Q: The target is Hemerythrin HHE cation binding domain-containing protein, from Rhodobacterales.

Target sequence: MLDTYAIRQTDMPEEMRLLLNQYPRDGWEAHPGFRDKTRQWLNAHRGFRMLAERVRLDTEALLDKEIAADDYAARLSLYGGRLVGNLHGHHGWEDRSYFPELSAAEPRFDAGLEVLEKDHADLDAVLDAFTRQANRIIKLTSLDEAQAMEEAGALHGQSQAIEAFLERHLGDEEDPAVPIILHHRLRG

Starting minibinder: MKKKRFKIKLKNEEQIEEAKEKVVEIYKEYGGNYKDLNFKIEKEDDNLYLVGTLEKEKPIDYEEILLFNNIQMVLLLKLDILEEVEEE

Structure prediction before any mutation:
């Protein structure tokens, strides 16, 4: 029932954490190799987490009857649309440019980086299903509010899956990527 | 392309100070190149806008476009604004 979403349930290969012991997260900001582009990349991830959380919270507010259906539709249209579109752009760039750069610097991470690329394909499928459900609910809020409320439960489940997916996936990206950048001074 | 711009329609005049505060947070969080990334408040036809501009001497690369879009989105979230204006 709740396992209908194609989300990776396995941990990353152990080698993906090899450099993290040498470059623990709490030391990243202070390292001389920690440059603006790395900070910006991490903050893009923070933005995705904030957006996914906002979509879930708004859906819960609708289900708890704390916001009007037309207000919810406007919020879902904006925040859901931006979540989907911005994630597509971000992971497309990662697959084409960022992950290949990391792989070239640390080939022993290739297997883990391929898992992250597969995550992107799986996430695309989840986002497509979310988009179809969201578009349907948005239309229903002006045509059949009772049905919109009924189907919002499914969107709530999808929003929880996306939030959990991002939490696991983005953490698994950050753990190898920043240490590789710092170790090899890929940003100077 | 050397310039990108977005406009965020503020709810009211009381939100001007909030917008300024959130811009300061953006500069602190993102560490971006301040000389290339600028924000200002504009008034058009009795509406108030927070306008963000990224302008460089060299072409803006794709990664910078993604960053700029993310900053716009984070500002919409921070200001709880549901209305965005097309970049033209």
């Amino acid at each position: 029932m709740l396992d209908t979403y194609a989300i990776r349930q396995t941990d990353m290969p152990e080698e993906m954490r090899l450099l993290l012991n040498q470059y623990p997260r709490d030391g990243w900001e202070a390292h001389p190799g920690f440059r603006d582009k790395t900070r910006q990349w991490l903050n893009a991830h923070r933005g995705f987490r904030m957006l996914a959380e906002r979509v879930r919270l708004d859906t819960e507010a609708l289900l708890d009857k704390e916001i009007a259906a037309d207000d919810y539709a406007a919020r879902l249209s904006l925040y859901g649309g931006r979540l989907v579109g911005n994630l597509h752009g971000h992971h497309g760039w990662e697959d084409r440019s960022y992950f290949p750069e990391l792989s070239a610097a640390e080939p022993r991470f290739d297997a883990g980086l391929e898992v992250l690329e597969k995550d992107h394909a799986d996430l695309d499928a989840v986002l497509d299903a979310f988009t179809r459900q969201a578009n349907r609910i948005i239309k229903l809020t002006s045509l059949d509010e009772a049905q919109a409320m009924e189907e919002a439960g499914a969107l709530h489940g999808q929003s929880q899956a996306i939030e959990a997916f991002l939490e696991r996936h983005l953490g698994d990206e950050e753990d190898p990527a920043v240490p590789i950048i710092l170790h090899h001074r890929l940003r100077g | 392309m050397k310039k990108k711009r977005f406009k965020i329609k503020l709810k009211n005049e009381e939100q001007i100070e909030e917008a300024k505060e959130k811009v300061v947070e953006i500069y602190k969080e993102y560490g971006g190149n301040y000389k290339d990334l600028n924000f200002k408040i504009e008034k058009e036809d009795d509406n108030l806008y927070l306008v963000g501009t990224l302008e460089k001497e060299k072409p803006i690369d794709y990664e910078e476009i993604l960053l700029f879009n993310n900053i716009q989105m984070v500002l919409l979230l921070k200001l709880d604004i549901l209305e965005e204006v097309e970049e033209e």

A: Nothing here is measured: the structures and all effects on binding are computed predictions.

Q: With the starting binder as the template, what does Y30R do in its first helix?

A: The variant ranks lower. Binder Tyr30 rests against target Gln40 and Asn43. Arginine hydrogen-bonds to Asn43 but brings a positive charge near target Arg46, and that repulsion may outweigh the new contacts.

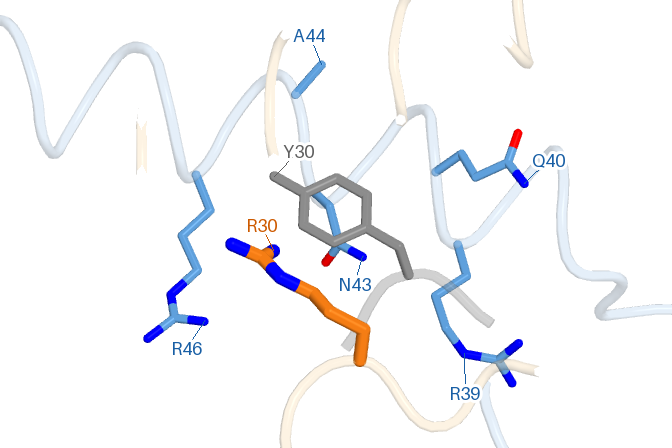
Y30R near target Arg39, Asn43 and Arg46, with the old side chain gray, the new one orange and target residues blue. Only one of the repeated predictions is pictured each time, with dashes for its possible hydrogen bonds; the description keeps to bonds found in a majority of the models.

Q: What about G31D, in the adjoining loop?

A: It is disfavored by the calculation. Glycine only grazes target Asp36 and Arg39, whereas aspartate forms a salt bridge with Arg39. Elsewhere, binder Leu66 loses contact with target Gly89. The loop may need glycine's flexibility more than a charge pair.

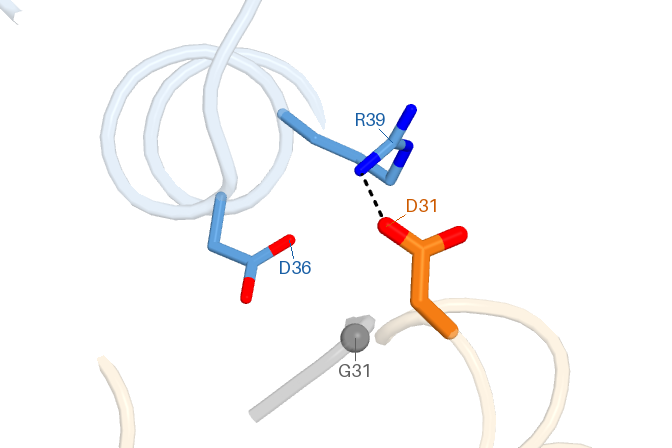
G31D with target Asp36 and Arg39.

Q: How does Y30T fare?

A: It ranks worse, so the template stays. Threonine scarcely reaches target Gln40 and Asn43, and losing the ring's packing there probably explains the cost in this template.

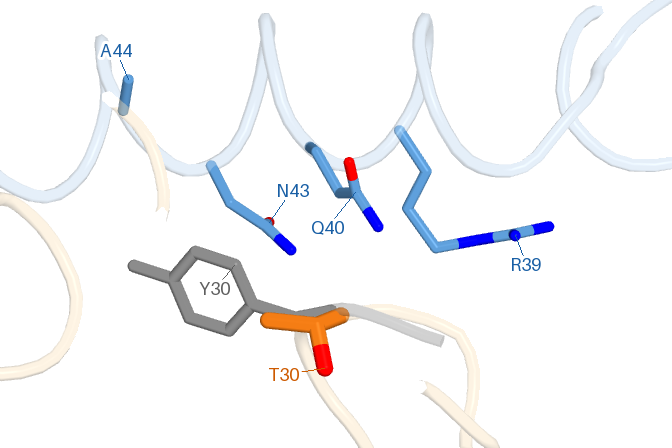
Y30T with target Arg39, Gln40 and Asn43.

Q: And L82E, in the loop after the second helix?

A: The modelled interface improves, and this variant becomes the template. Leucine lies against target Arg75 and Tyr79. Glutamate keeps the Arg75 contact and may suit that positive neighbor, despite the like charge of target Asp71 nearby. Binder Leu76 also gains a backbone hydrogen bond to target Tyr79, and binder Ile81 settles against target Leu78.

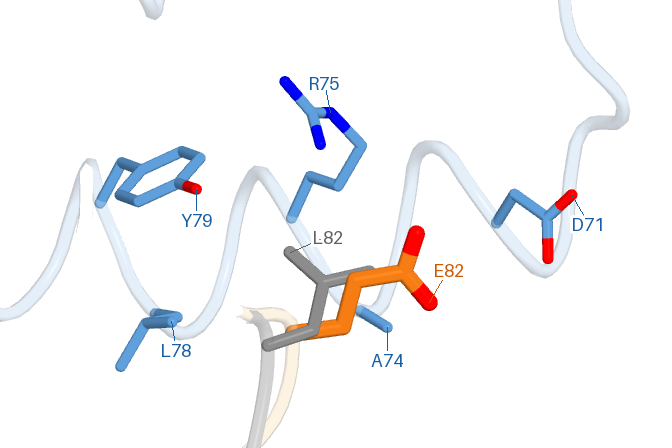
L82E with target Asp71, Arg75 and Tyr79.

Q: What happens with E63I, in the second helix?

A: Predicted binding is much weaker. In this template, binder Glu63 touches target Lys37 and Trp93 and forms a salt bridge with target Arg187. Isoleucine keeps only the Trp93 contact, suggesting that a hydrophobic group cannot replace the acid among these positive residues.

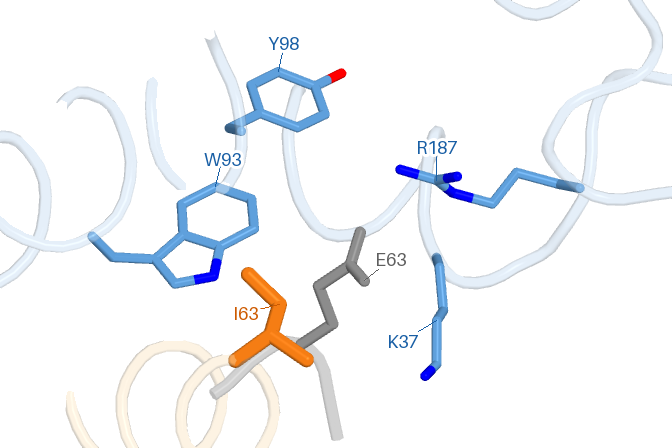
E63I with target Lys37, Trp93 and Arg187.

Q: Further along that helix, what does N70H do?

A: It ranks far lower. Binder Asn70 hydrogen-bonds to target Gln40 and to the backbone of Gln40 and Ala44. Histidine stays against target Asn43 and Ala44 but bonds to the Asn43 backbone instead. The ring probably cannot reproduce the small amide's fit.

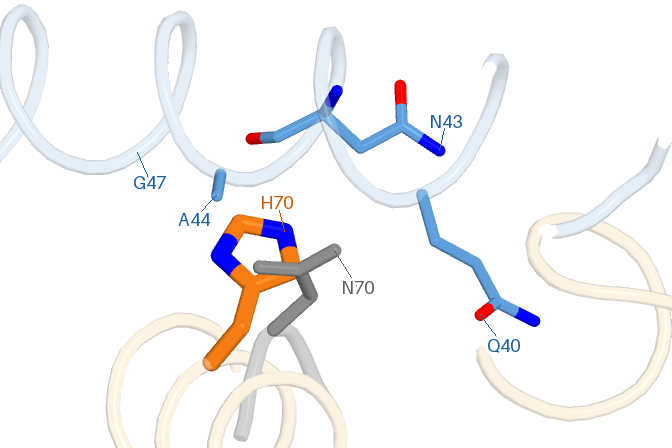
N70H with target Gln40, Asn43 and Ala44.

Q: What about Y27R, in the first helix?

A: This variant ranks higher and becomes the template, with L82E retained. Neither side chain has a lasting contact with the target. Elsewhere, binder Gln72 gains a hydrogen bond to target Arg82, while binder Glu29 loses its salt bridge with target Arg46. The effect seems indirect, and the contacts do not clearly explain it.

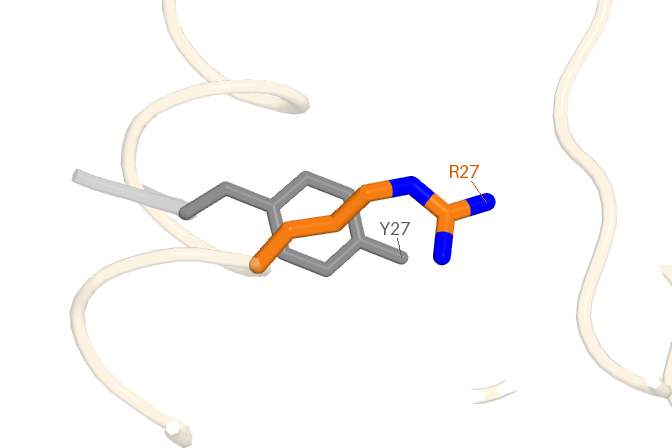
Y27R, with no target residue close enough to be drawn.

Q: How does L76I compare, in the second helix?

A: The ranking is about the same, so the template keeps leucine. Both side chains nestle against target Leu78 and Arg82, with a backbone hydrogen bond to target Tyr79. Isoleucine adds packing against Tyr79, to no evident benefit.

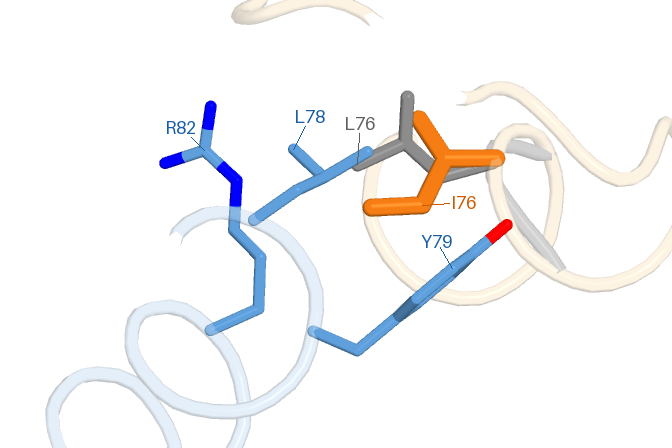
L76I with target Leu78, Tyr79 and Arg82.

Q: And E29K, in the first helix?

A: The modelled interface deteriorates sharply. The backbone hydrogen bond from binder Glu29 to target Asn43 disappears, as does the bond from binder Gln72 to target Arg82. Lysine also sits near target Arg46, making charge repulsion a likely cause.

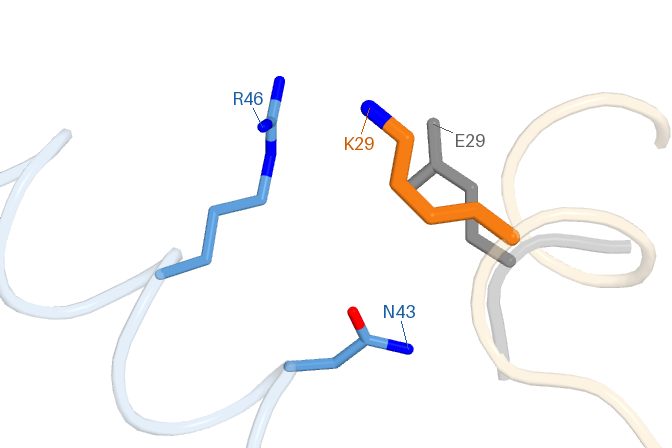
E29K with target Asn43 and Arg46.

Q: What does I81Y do in the loop after the second helix?

A: It ranks worse. The backbone hydrogen bond to target Tyr79 survives, but the packing against target Leu78 does not. Isoleucine's compact, branched shape presumably fits there better than a long aromatic side chain.

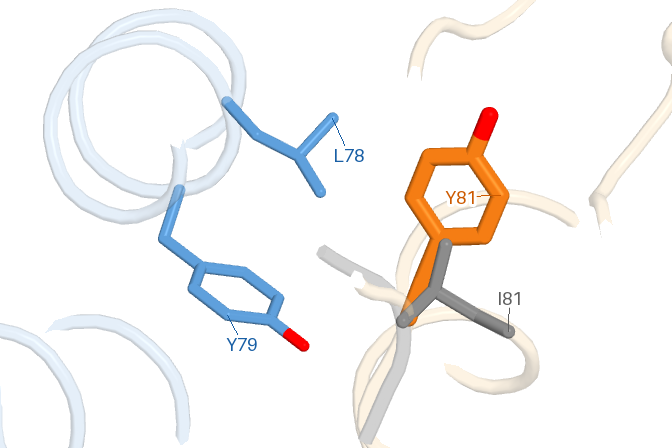
I81Y with target Leu78 and Tyr79.

Q: What is the effect of L76G?

A: The calculation strongly disfavors it. Glycine gives up leucine's contacts with target Leu78 and Arg82 and merely brushes target Tyr79, without the hydrogen bond. Having no side chain, it probably leaves a gap and may also loosen the helix.

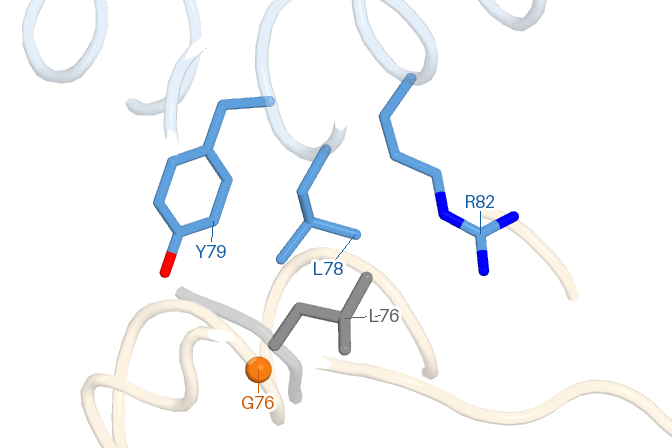
L76G with target Leu78, Tyr79 and Arg82.

Q: And L67E, in the same helix?

A: That substitution ranks far worse. Both residues lie against target Gln40. Binder Asn69 loses its backbone hydrogen bond to target Asn86, while binder Glu29 regains its salt bridge with target Arg46. These shifts hardly explain so large a drop, though partly burying a charge might.

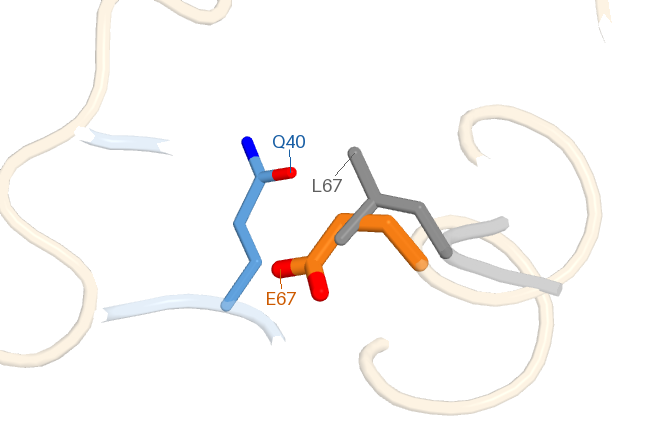
L67E with target Gln40.

Q: How does Y62L fare, at the start of that helix?

A: Predicted binding is far weaker. Binder Tyr62 leans on target Trp93 and hydrogen-bonds to the backbone of target Gly89. Leucine still touches Trp93 but has no hydroxyl to make that bond, so hydrophobic contact alone seems insufficient.

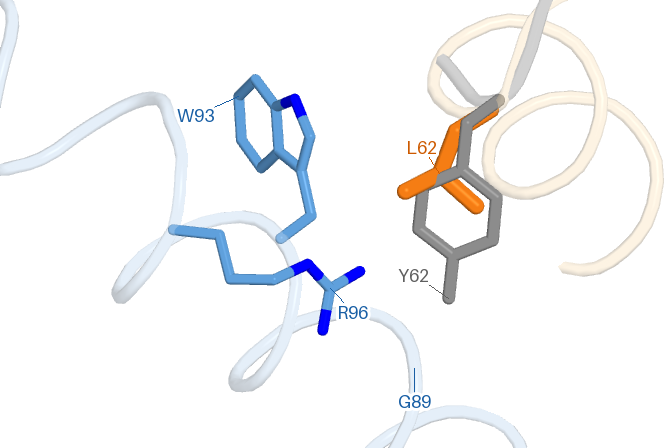
Y62L with target Gly89, Trp93 and Arg96.

Q: What about E63D, next to it?

A: It ranks much lower. In the current template, binder Glu63 forms a salt bridge with target Lys37 and touches target Trp93. Aspartate does both too, so the contacts leave the result unexplained. Together with E63I, it suggests that both length and charge matter.

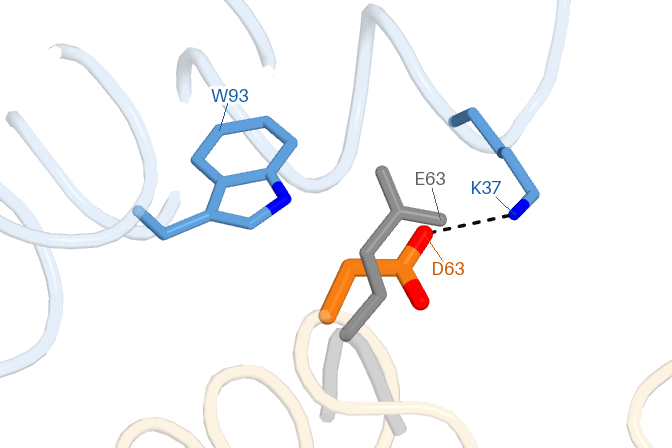
E63D with target Lys37 and Trp93.

Q: What does L76Y do?

A: Predicted binding is essentially unchanged, and the template stays. Tyrosine preserves leucine's contacts with target Leu78 and Arg82 and the backbone bond to target Tyr79. Given the isoleucine and glycine results, this position appears to need hydrophobic bulk without demanding one shape.

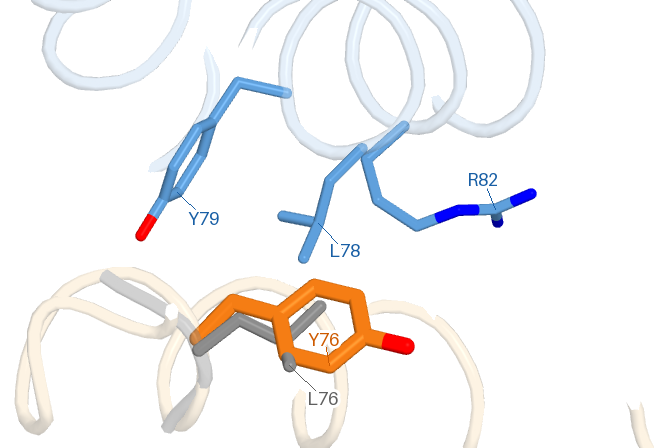
L76Y with target Leu78, Tyr79 and Arg82.

Q: How does Y30T fare on the template carrying L82E and Y27R?

A: Here it ranks about level and is not carried forward. Threonine touches target Asn43 and has a backbone hydrogen bond to target Gln40, which may make up for the missing ring. It hardly reaches either in the starting binder, so a substitution's effect can depend on the surrounding sequence.

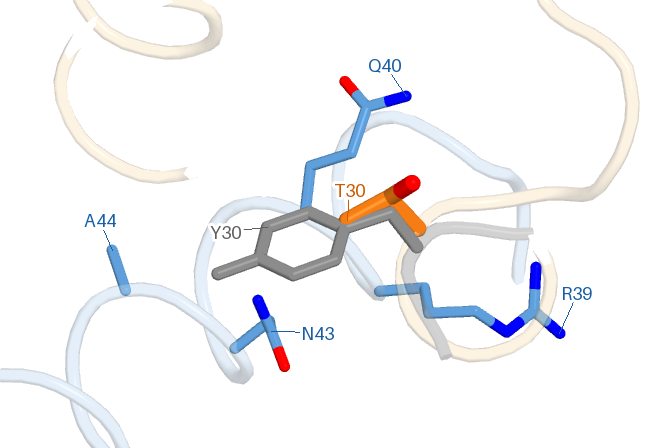
Y30T with target Gln40, Asn43 and Ala44.

Q: And M73Y, in the second helix?

A: The calculation has no clear preference, so methionine stays. Both side chains sit against target Gly47, Phe48, Leu51 and Asn86. Tyrosine also reaches target Arg82, while binder Asn69 loses its backbone bond to Asn86. The site seems to accept a ring without rewarding it.

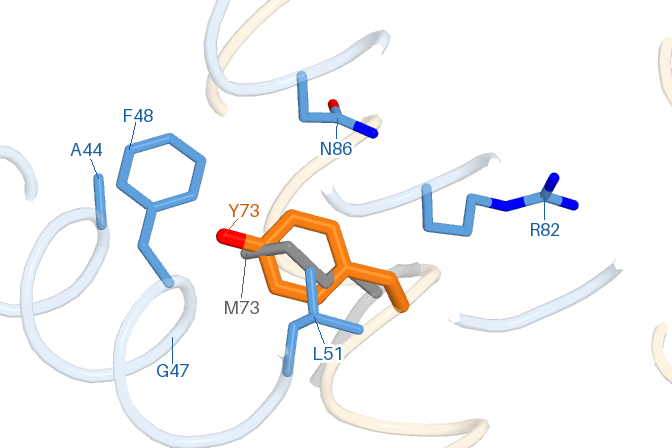
M73Y with target Gly47, Phe48, Leu51, Arg82 and Asn86.

Q: Which variant ranks best overall?

A: The one carrying L82E and Y27R, which ranks far better than the starting binder and has a confidently predicted interface.

Its sequence: MKKKRFKIKLKNEEQIEEAKEKVVEIRKEYGGNYKDLNFKIEKEDDNLYLVGTLEKEKPIDYEEILLFNNIQMVLLLKLDIEEEVEEE

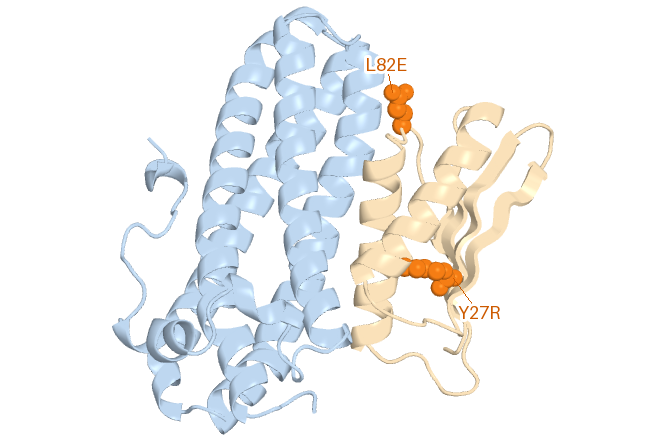
The whole final complex, with the target pale blue, the binder pale orange and the side chains changed by Y27R and L82E as orange spheres.

Q: What does this target want from a binder?

A: The predictions favor an interface carried mainly by the binder's second helix. At one end, they prefer tyrosine at 62 to reach target Gly89 and Trp93, and glutamate at 63 beside target Lys37. In the middle, they favor leucine at 67 against target Gln40 and a small amide, asparagine, at 70 by target Ala44. Further along, large hydrophobic side chains are more interchangeable: methionine or tyrosine at 73, and leucine, isoleucine or tyrosine at 76.

Outside that helix, the calculation favors binder Glu29, Gly31, Ile81 against target Leu78, and Glu82 near target Arg75. It also favors binder Arg27, which has no steady target contact. Tyrosine is the most dependable choice at binder position 30.

The predictions argue against positive charge at binder positions 29 and 30, near target Arg46, and against glutamate at 67, glycine at 76, histidine at 70 and tyrosine at 81. They also disfavor leucine at 62 and isoleucine or even aspartate at 63, although each still touches target Trp93.